An aspartate on a helix, with leucine, phenylalanine and valine for neighbors, puts a negative charge beside an oily patch of our target. That target is a PqqD family protein, or possibly one domain of it, from an unclassified Candidatus Omnitrophota bacterium, and the binder is a nanobody. Every structure and binding effect here is a model's prediction, not an experimental finding.

The target: MVTSGFWNRVYRKNSNFIAREIAGEIIIVPIKREAQELSAIYNLSNEVAVRIWKLINGKRTLSEIKEKILQEFDVKEQQLKKDLREFIADLEKVGAVKKK

The starting nanobody: QVQLVESGGGSVQAGGSLRLSCVASGDTSRIKSMGWFRQAPGKEREGVAALRLVLNLKYYADSVKGRFTVSLDNAKNTVYLQMNSLKPEDTALYYCAASVRGWSVPIEEGDFDYWGQGTQVTVSA

Here is the predicted structure of the unmutated complex.
């Protein structure tokens, strides 16, 4: 399956969520009081996940995020590509980020 | 097949802490998320906390936020639930669950493929 457009995508944080950094972790809480909002708080405690979150700014492509992570962490590129795909998909599914 | 074994349940006074463990064994290579559910007497089983194994995105039910922490030890295929500031309302049978799929929001029983037998947590006033 070819998804060549994925790495050129730009994501932004969803303004319907508030994020706070506490002791190196990110806590993400929805602002809106819809039915699903009653049940969910999200937490990022993995250092790579925290860094990916901070790099999402509405301007960087996913490729640029990947390259910055490869420069900063001792990780294999193929594993990071798989992990980043799943992580971005998870964040989008819960509504914490949106494609620009 | 995946087998899940919980431990760490017990009795504690309100305000106390307990740590639950869940060890996954068998064909664990396809597990994508693990989590904890609980069922109080006379109530439906509800999701408590879960995490995605990839990069540890974590979910918590509103009723346990700030008090419970889910974590993963990949080397041991073990997920933990640290329960602090326990209340009588937390009394329940706690189940470990694992999914070879993702999860939905909110986390529901139907998203999980494998289940443990449960471990009892009792919090007295």
């Amino acid at each position: 399956m070819v998804t060549s457009g994925f790495w050129n995508r730009v994501y932004r944080k969803n303004s319907n969520f508030i994020a706070r950094e506490i002791a190196g972790e990110i806590i993400i809480v929805p602002i809106k009081r819809e039915a699903q909002e009653l049940s969910a708080i999200y937490n990022l405690s993995n250092e790579v996940a925290v860094r990916i979150w901070k790099l999402i700014n509405g301007k960087r492509t996913l490729s640029e995020i990947k390259e910055k992570i490869l420069q900063e962490f001792d990780v294999k590129e193929q594993q990071l590509k798989k992990d980043l795909r799943e992580f971005i998909a998870d964040l989008e599914k819960v509504g914490a980020v949106k494609k620009k | 097949q995946v087998q899940l074994v919980e431990s760490g349940g017990g009795s504690v006074q309100a305000g106390g802490s307990l740590r639950l463990s869940c060890v996954a064994s068998g064909d664990t290579s396809r597990i994508k998320s693990m989590g904890w559910f609980r069922q109080a007497p006379g109530k439906e089983r509800e999701g408590v906390a879960a995490l995605r194994l990839v990069l540890n995105l974590k979910y918590y039910a509103d009723s346990v936020k700030g008090r419970f922490t889910v974590s993963l030890d990949n080397a041991k295929n073990t997920v933990y639930l640290q329960m602090n500031s326990l209340k009588p309302e937390d009394t329940a049978l706690y189940y470990c669950a694992a999914s070879v799929r993702g999860w939905s929001v909110p986390i529901e029983e139907g998203d999980f493929d494998y289940w443990g037998q449960g471990t009892q947590v009792t919090v007295s006033a």

Residues are numbered sequentially along each chain, with no antibody scheme. The aspartate is the target's Asp90, and the nanobody's CDR2 loop covers it and the adjacent patch. CDR2 and the framework just after it also make backbone hydrogen bonds to the target's strand at Ile41 and Asn43, while CDR3 reaches toward the target's Tyr42, Lys93 and Val94. Each mutant is compared with the parent, meaning the best design so far.

We begin in CDR3 with serine 104 to valine. The serine only grazes the target's Lys93. Predicted binding is weaker, and the model cannot place the mutant reliably. So light a contact explains little, though a branched side chain may restrict the loop's shape.

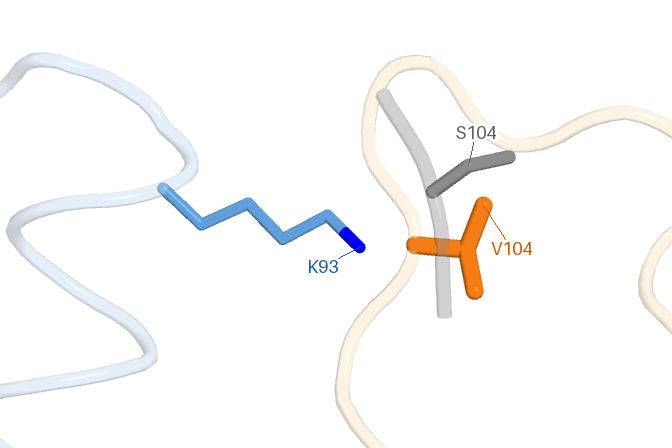
Serine 104 to valine near the target's Lys93, with the old side chain in gray, the new one in orange and target residues in blue. Here and below, any dashes link polar atoms that lie close in one sampled model; the description keeps to bonds found in a majority of the models.

The next mutant has two CDR2 changes, leucine 55 to methionine and leucine 57 to valine. Leu55 rests against the target's Val48 and Phe87, and Leu57 nestles among its Tyr42, Leu44, Asp90 and Leu91. The pair is predicted to be harmful, and no dependable pose emerges. Both replacements are hydrophobic, so shape may be the issue: methionine is more flexible and valine shorter. Either could be responsible.

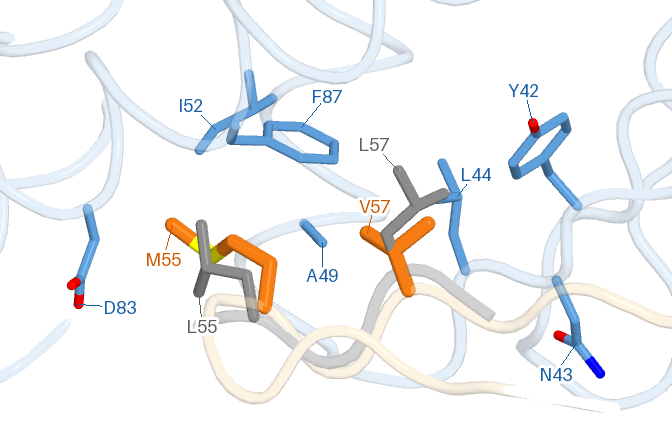
Leucine 55 to methionine and leucine 57 to valine, with target residues including Tyr42, Leu44 and Phe87.

Leucine 57 to histidine comes with tryptophan 103 to phenylalanine. The leucine fills that mostly oily pocket, while Trp103, in CDR3, hydrogen-bonds through its backbone to the target's Lys93. This mutant scores far below the parent, and its position on the target is uncertain. A polar ring plausibly suits the pocket poorly, but the smaller aromatic at 103 may contribute too.

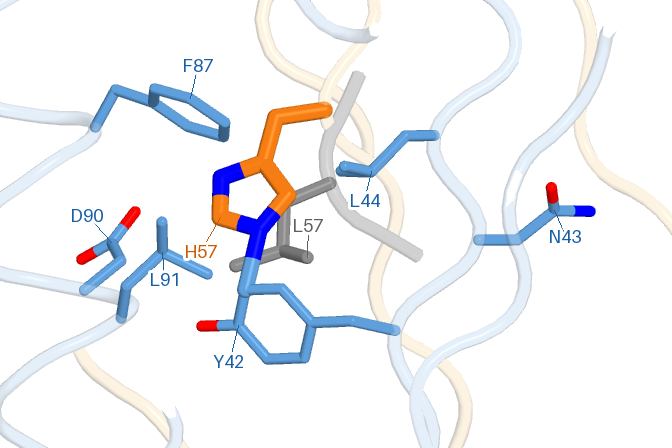
Leucine 57 to histidine, with the target's Tyr42, Leu44, Asp90 and Leu91.

Now take lysine 58 to serine in CDR2 and proline 106 to glutamate in CDR3. Lys58 pairs backbone to backbone with the target's Asn43, leans on that residue and hydrogen-bonds to the target's Ser45. Pro106 just brushes the target's Gln36 and Ser39. Predicted binding is stronger, and this mutant becomes the parent. Ser58 keeps only the backbone bond and Glu106 finds no lasting partner, so the contacts do not explain the gain, and this mutant cannot divide the credit.

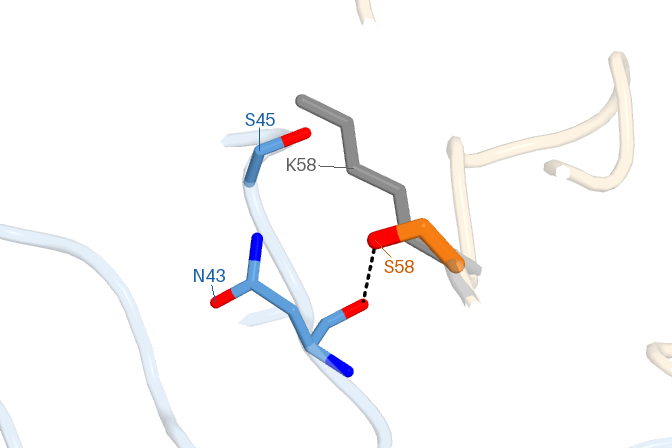
Lysine 58 to serine beside the target's Asn43 and Ser45.

Leucine 57 to tyrosine is a single change, at the residue touching the target's Tyr42, Leu44, Asp90 and Leu91. The model predicts much weaker binding. The tyrosine meets the target's Leu44, Phe87 and Asp90 and even hydrogen-bonds to the aspartate, but loses Tyr42 and Leu91. It seems that a new polar bond cannot make up for the leucine's fit.

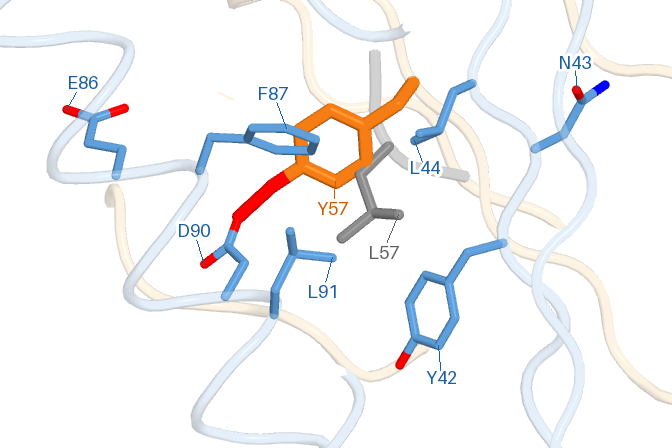
Leucine 57 to tyrosine among the target's Tyr42, Leu44, Phe87, Asp90 and Leu91.

Elsewhere in CDR2, valine 54 to asparagine is paired with asparagine 56 to glutamine. Val54 lies against the target's helix at Asp83 and Glu86, and Asn56 skims the target from Asn43 to Asn46. Together they are predicted to be very harmful, leaving no trustworthy pose. Valine may supply a compact nonpolar surface that asparagine lacks, although the longer side chain at 56 could also interfere.

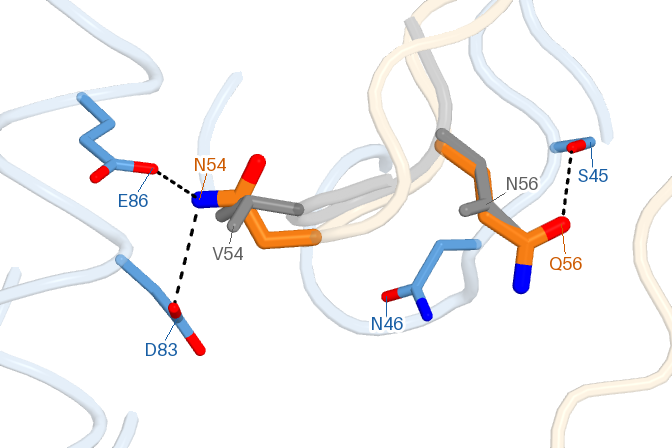
Valine 54 to asparagine and asparagine 56 to glutamine, with the target's Ser45, Asn46, Asp83 and Glu86.

What about arginine 52 to phenylalanine? In the parent, this CDR2 arginine sits against the target's Asp90 and forms a salt bridge with it. Predicted binding is far weaker, and the model does not settle on an arrangement. The likely cause is that an uncharged ring leaves the aspartate without its partner.

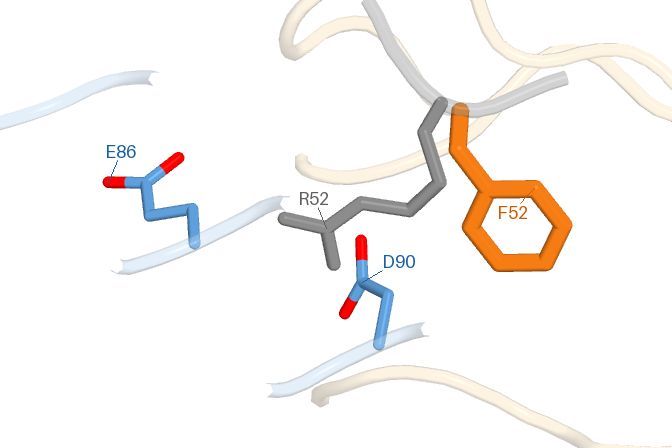
Arginine 52 to phenylalanine, facing the target's Glu86 and Asp90.

Another mutant combines leucine 57 to proline with tyrosine 59 to histidine. Leu57 occupies its pocket, and Tyr59, also in CDR2, covers the target's Ala40 and Tyr42. The combination scores well below the parent and cannot be positioned with confidence. Proline may underfill the pocket and distort the backbone next to the strand pairing, while histidine offers less nonpolar surface than tyrosine. Their effects cannot be separated.

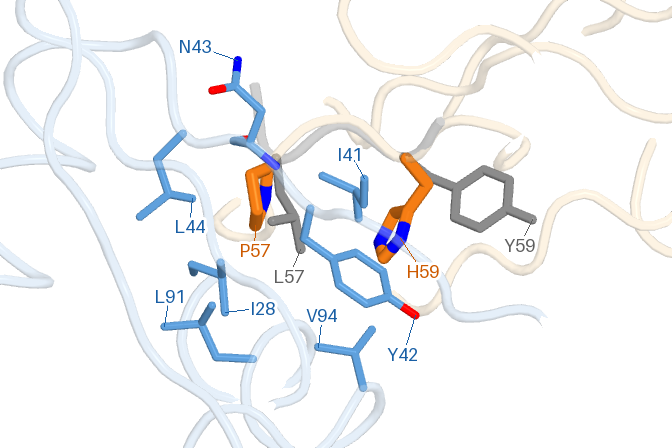
Leucine 57 to proline and tyrosine 59 to histidine, laid onto the parent's pose near the target's Ile41, Tyr42, Leu44 and Leu91.

Leucine 55 to serine arrives with asparagine 56 to tyrosine. Leu55 here contacts the target's Val48, Asp83 and Phe87, and Asn56 lightly touches the target's Asn43 through Asn46. The predicted harm is large, and the pose is again unreliable. Serine probably leaves the oily surface uncovered, and a bulky ring next door might add crowding.

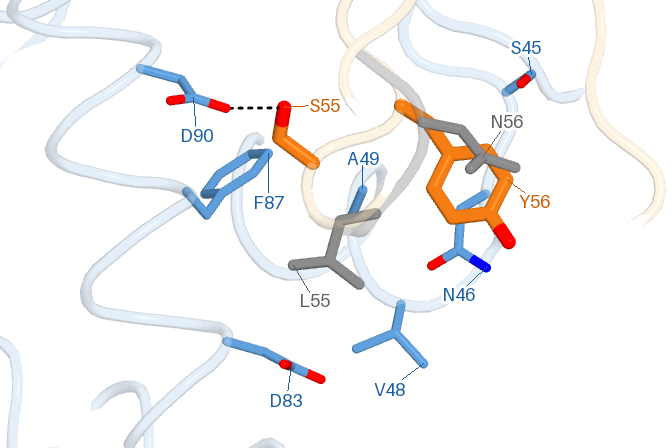
Leucine 55 to serine and asparagine 56 to tyrosine, with target residues including Asn46, Val48, Asp83 and Phe87.

Back in CDR3, we have valine 105 to lysine. In the current parent, the valine makes only glancing contact with the target's Tyr42 and Val94. The change is predicted to be helpful and is carried forward. Lys105 lies against Val94 and makes a backbone hydrogen bond to Tyr42, and the nanobody's Trp103 now rests on that tyrosine too. No salt bridge appears, so the benefit may come from lysine's long carbon chain and a better-seated loop.

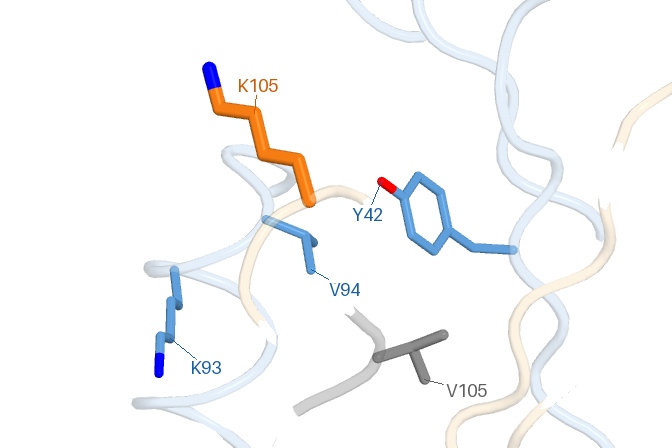
Valine 105 to lysine by the target's Tyr42, Lys93 and Val94, with the old binder laid onto the new pose.

Arginine 52 to aspartate reverses the charge of the residue that bridges to the target's Asp90. This mutant falls far below the parent in the predictions, with no convincing placement. Two carboxylates would be expected to repel, and as with phenylalanine, the positive partner is gone.

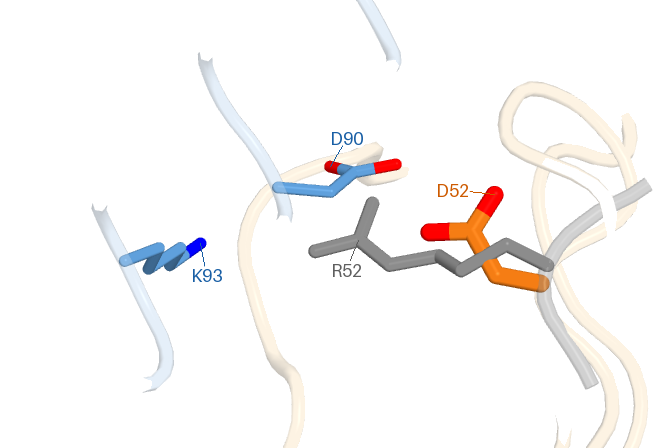
Arginine 52 to aspartate, laid onto the parent's pose beside the target's Asp90 and Lys93.

Arginine 52 to lysine is tried with valine 100 to leucine. The arginine holds the Asp90 salt bridge, whereas Val100, in CDR3, has no consistent contact with the target. Predicted binding is stronger, making this the new parent. Lys52 preserves both the contact and the salt bridge, and Leu100 stays off the interface. That fits a need for positive charge at 52, but the contacts do not reveal which change brings the gain.

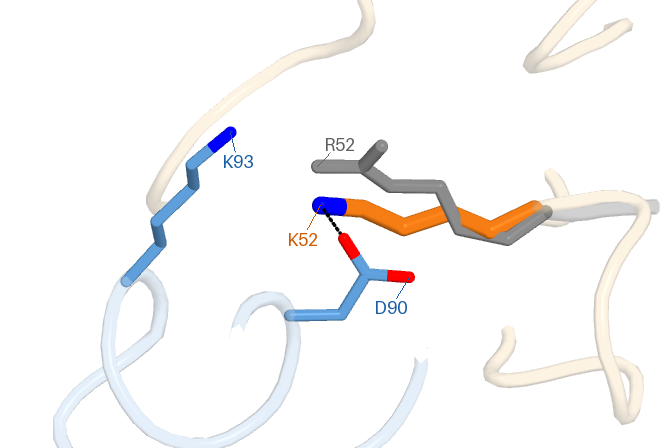
Arginine 52 to lysine near the target's Asp90 and Lys93.

Next come asparagine 56 to aspartate and glycine 110 to glutamate. Asn56 grazes the target's Asn43 and Ser45, and Gly110, in CDR3, makes no steady contact. The pair is predicted to be harmless but no improvement, so the parent stays. Asp56 adds a faint touch on the target's Asn46, Glu110 finds no partner, and the nanobody's Ser58 gains a hydrogen bond to the target's Asn43 backbone. Both new charges probably sit too far toward the periphery to matter.

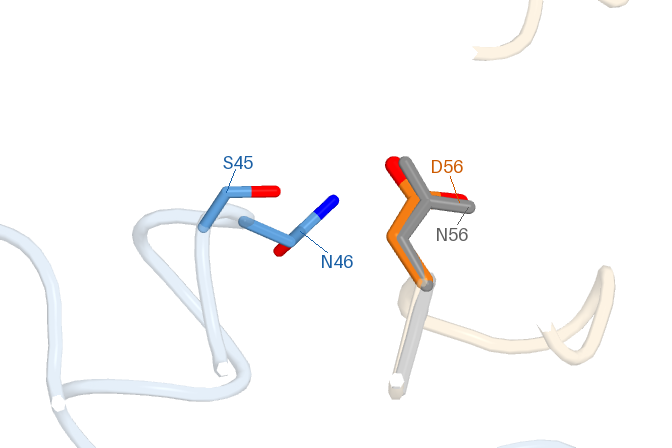
Asparagine 56 to aspartate beside the target's Ser45 and Asn46.

Leucine 57 to tyrosine returns in this newer parent, where the leucine touches the target's Leu44, Asp90 and Leu91. Predicted binding is much weaker. The tyrosine contacts the target's Tyr42, Leu44, Phe87 and Asp90, again hydrogen-bonding to the aspartate and again missing Leu91. The nanobody's Asn56 gains a backbone hydrogen bond to the target's Ser45, but its Lys105 loses the one to Tyr42. The larger ring may shift the binder enough to disturb CDR3.

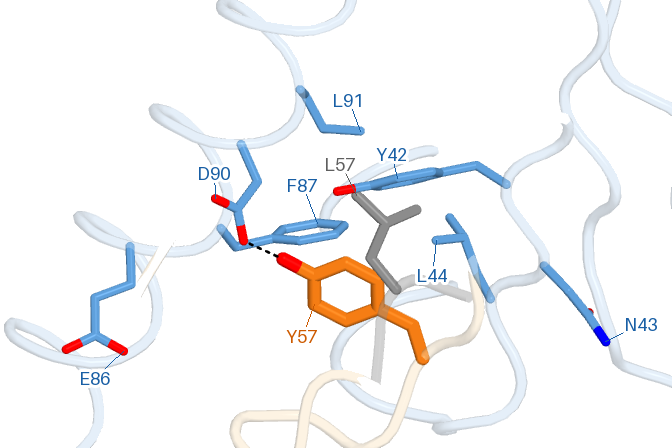
Leucine 57 to tyrosine in the newer parent, with the target's Tyr42, Leu44, Phe87, Asp90 and Leu91.

Serine 58 to lysine restores the starting residue, in place of a serine that pairs backbones with the target's Asn43. The reversal is predicted to be harmful. Lysine keeps that bond and regains its contact with Asn43 and its hydrogen bond to the target's Ser45. This isolates a preference for serine, at least in this parent, which the contacts do not explain. Pinning down a long, flexible side chain may cost more than it returns.

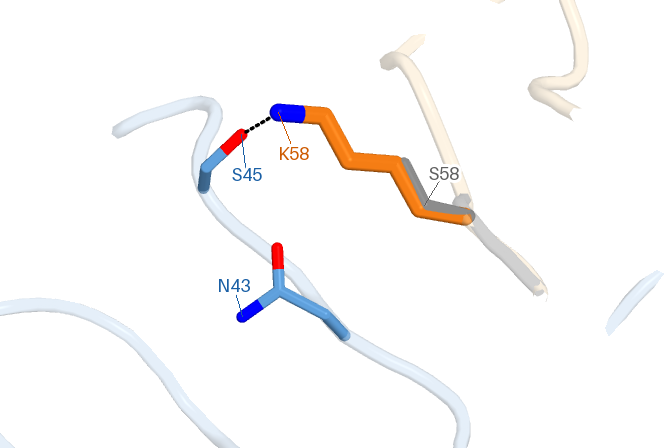
Serine 58 to lysine next to the target's Asn43 and Ser45.

Asparagine 56 to aspartate appears again, now with serine 104 to glycine. Asn56 brushes the target's Asn43 and Ser45, and Ser104 its Lys93 and Val94. The mutant scores level with the parent, which is retained. Asp56 settles against the target's Asn46, the nanobody's Ser58 again adds a bond to the Asn43 backbone, and Gly104 keeps the serine's faint contacts. Given the earlier valine result, position 104 may simply prefer a small residue.

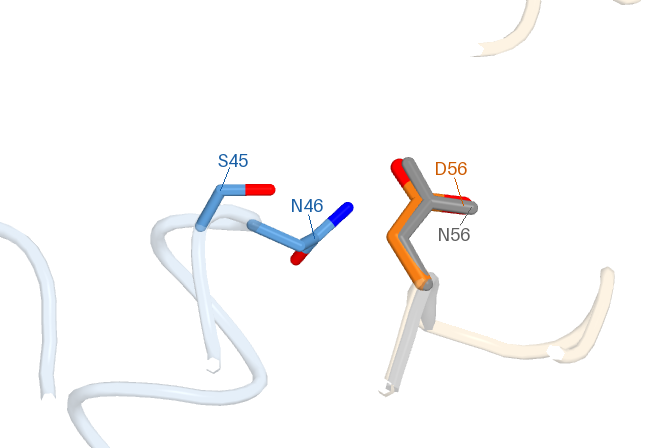
Asparagine 56 to aspartate, from the mutant with Gly104, near the target's Ser45 and Asn46.

The best design overall carries Lys52, Ser58, Leu100, Lys105 and Glu106. It scores far above the starting nanobody, and its interface is predicted with confidence. In this model, Glu106 reaches the target's Leu38, and the framework's Asp62 and Lys65 touch the target's Ser39 and Ile41, respectively.

Its sequence: QVQLVESGGGSVQAGGSLRLSCVASGDTSRIKSMGWFRQAPGKEREGVAALKLVLNLSYYADSVKGRFTVSLDNAKNTVYLQMNSLKPEDTALYYCAASLRGWSKEIEEGDFDYWGQGTQVTVSA

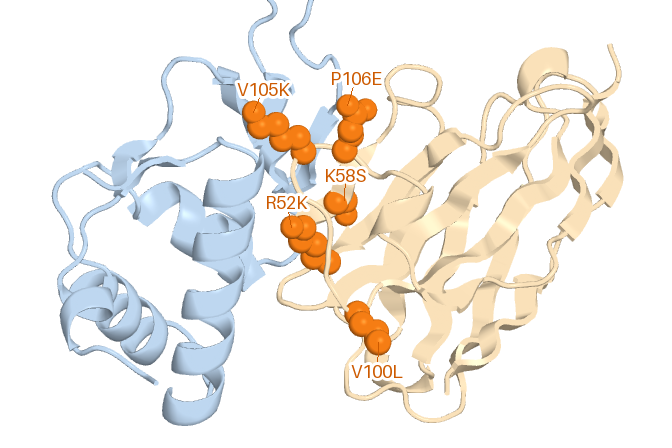
The whole final complex, with the target in pale blue, the binder in pale orange and the side chains that differ from the start as orange spheres.

For this target, the predictions favor a positive side chain at binder position 52, facing Asp90, and a leucine at 57, against the target's Leu44 and Leu91. They favor keeping the binder's Val54 on the helix, Leu55 on Val48 and Phe87, and Tyr59 on Ala40 and Tyr42, though these were only changed in pairs. Binder residues 58 and 60 hold the target's strand through their backbones, with serine preferred to lysine at 58. In CDR3, lysine is favored over valine at 105, where it lies along the target's Val94 while Trp103 covers Tyr42.

The predictions argue against an aromatic or acidic residue at 52, valine at 104, and replacing Leu57, since every mutant that did so scored below its parent. Extra hydrogen bonds alone are a poor guide: here the model prefers a matched charge and a close hydrophobic fit.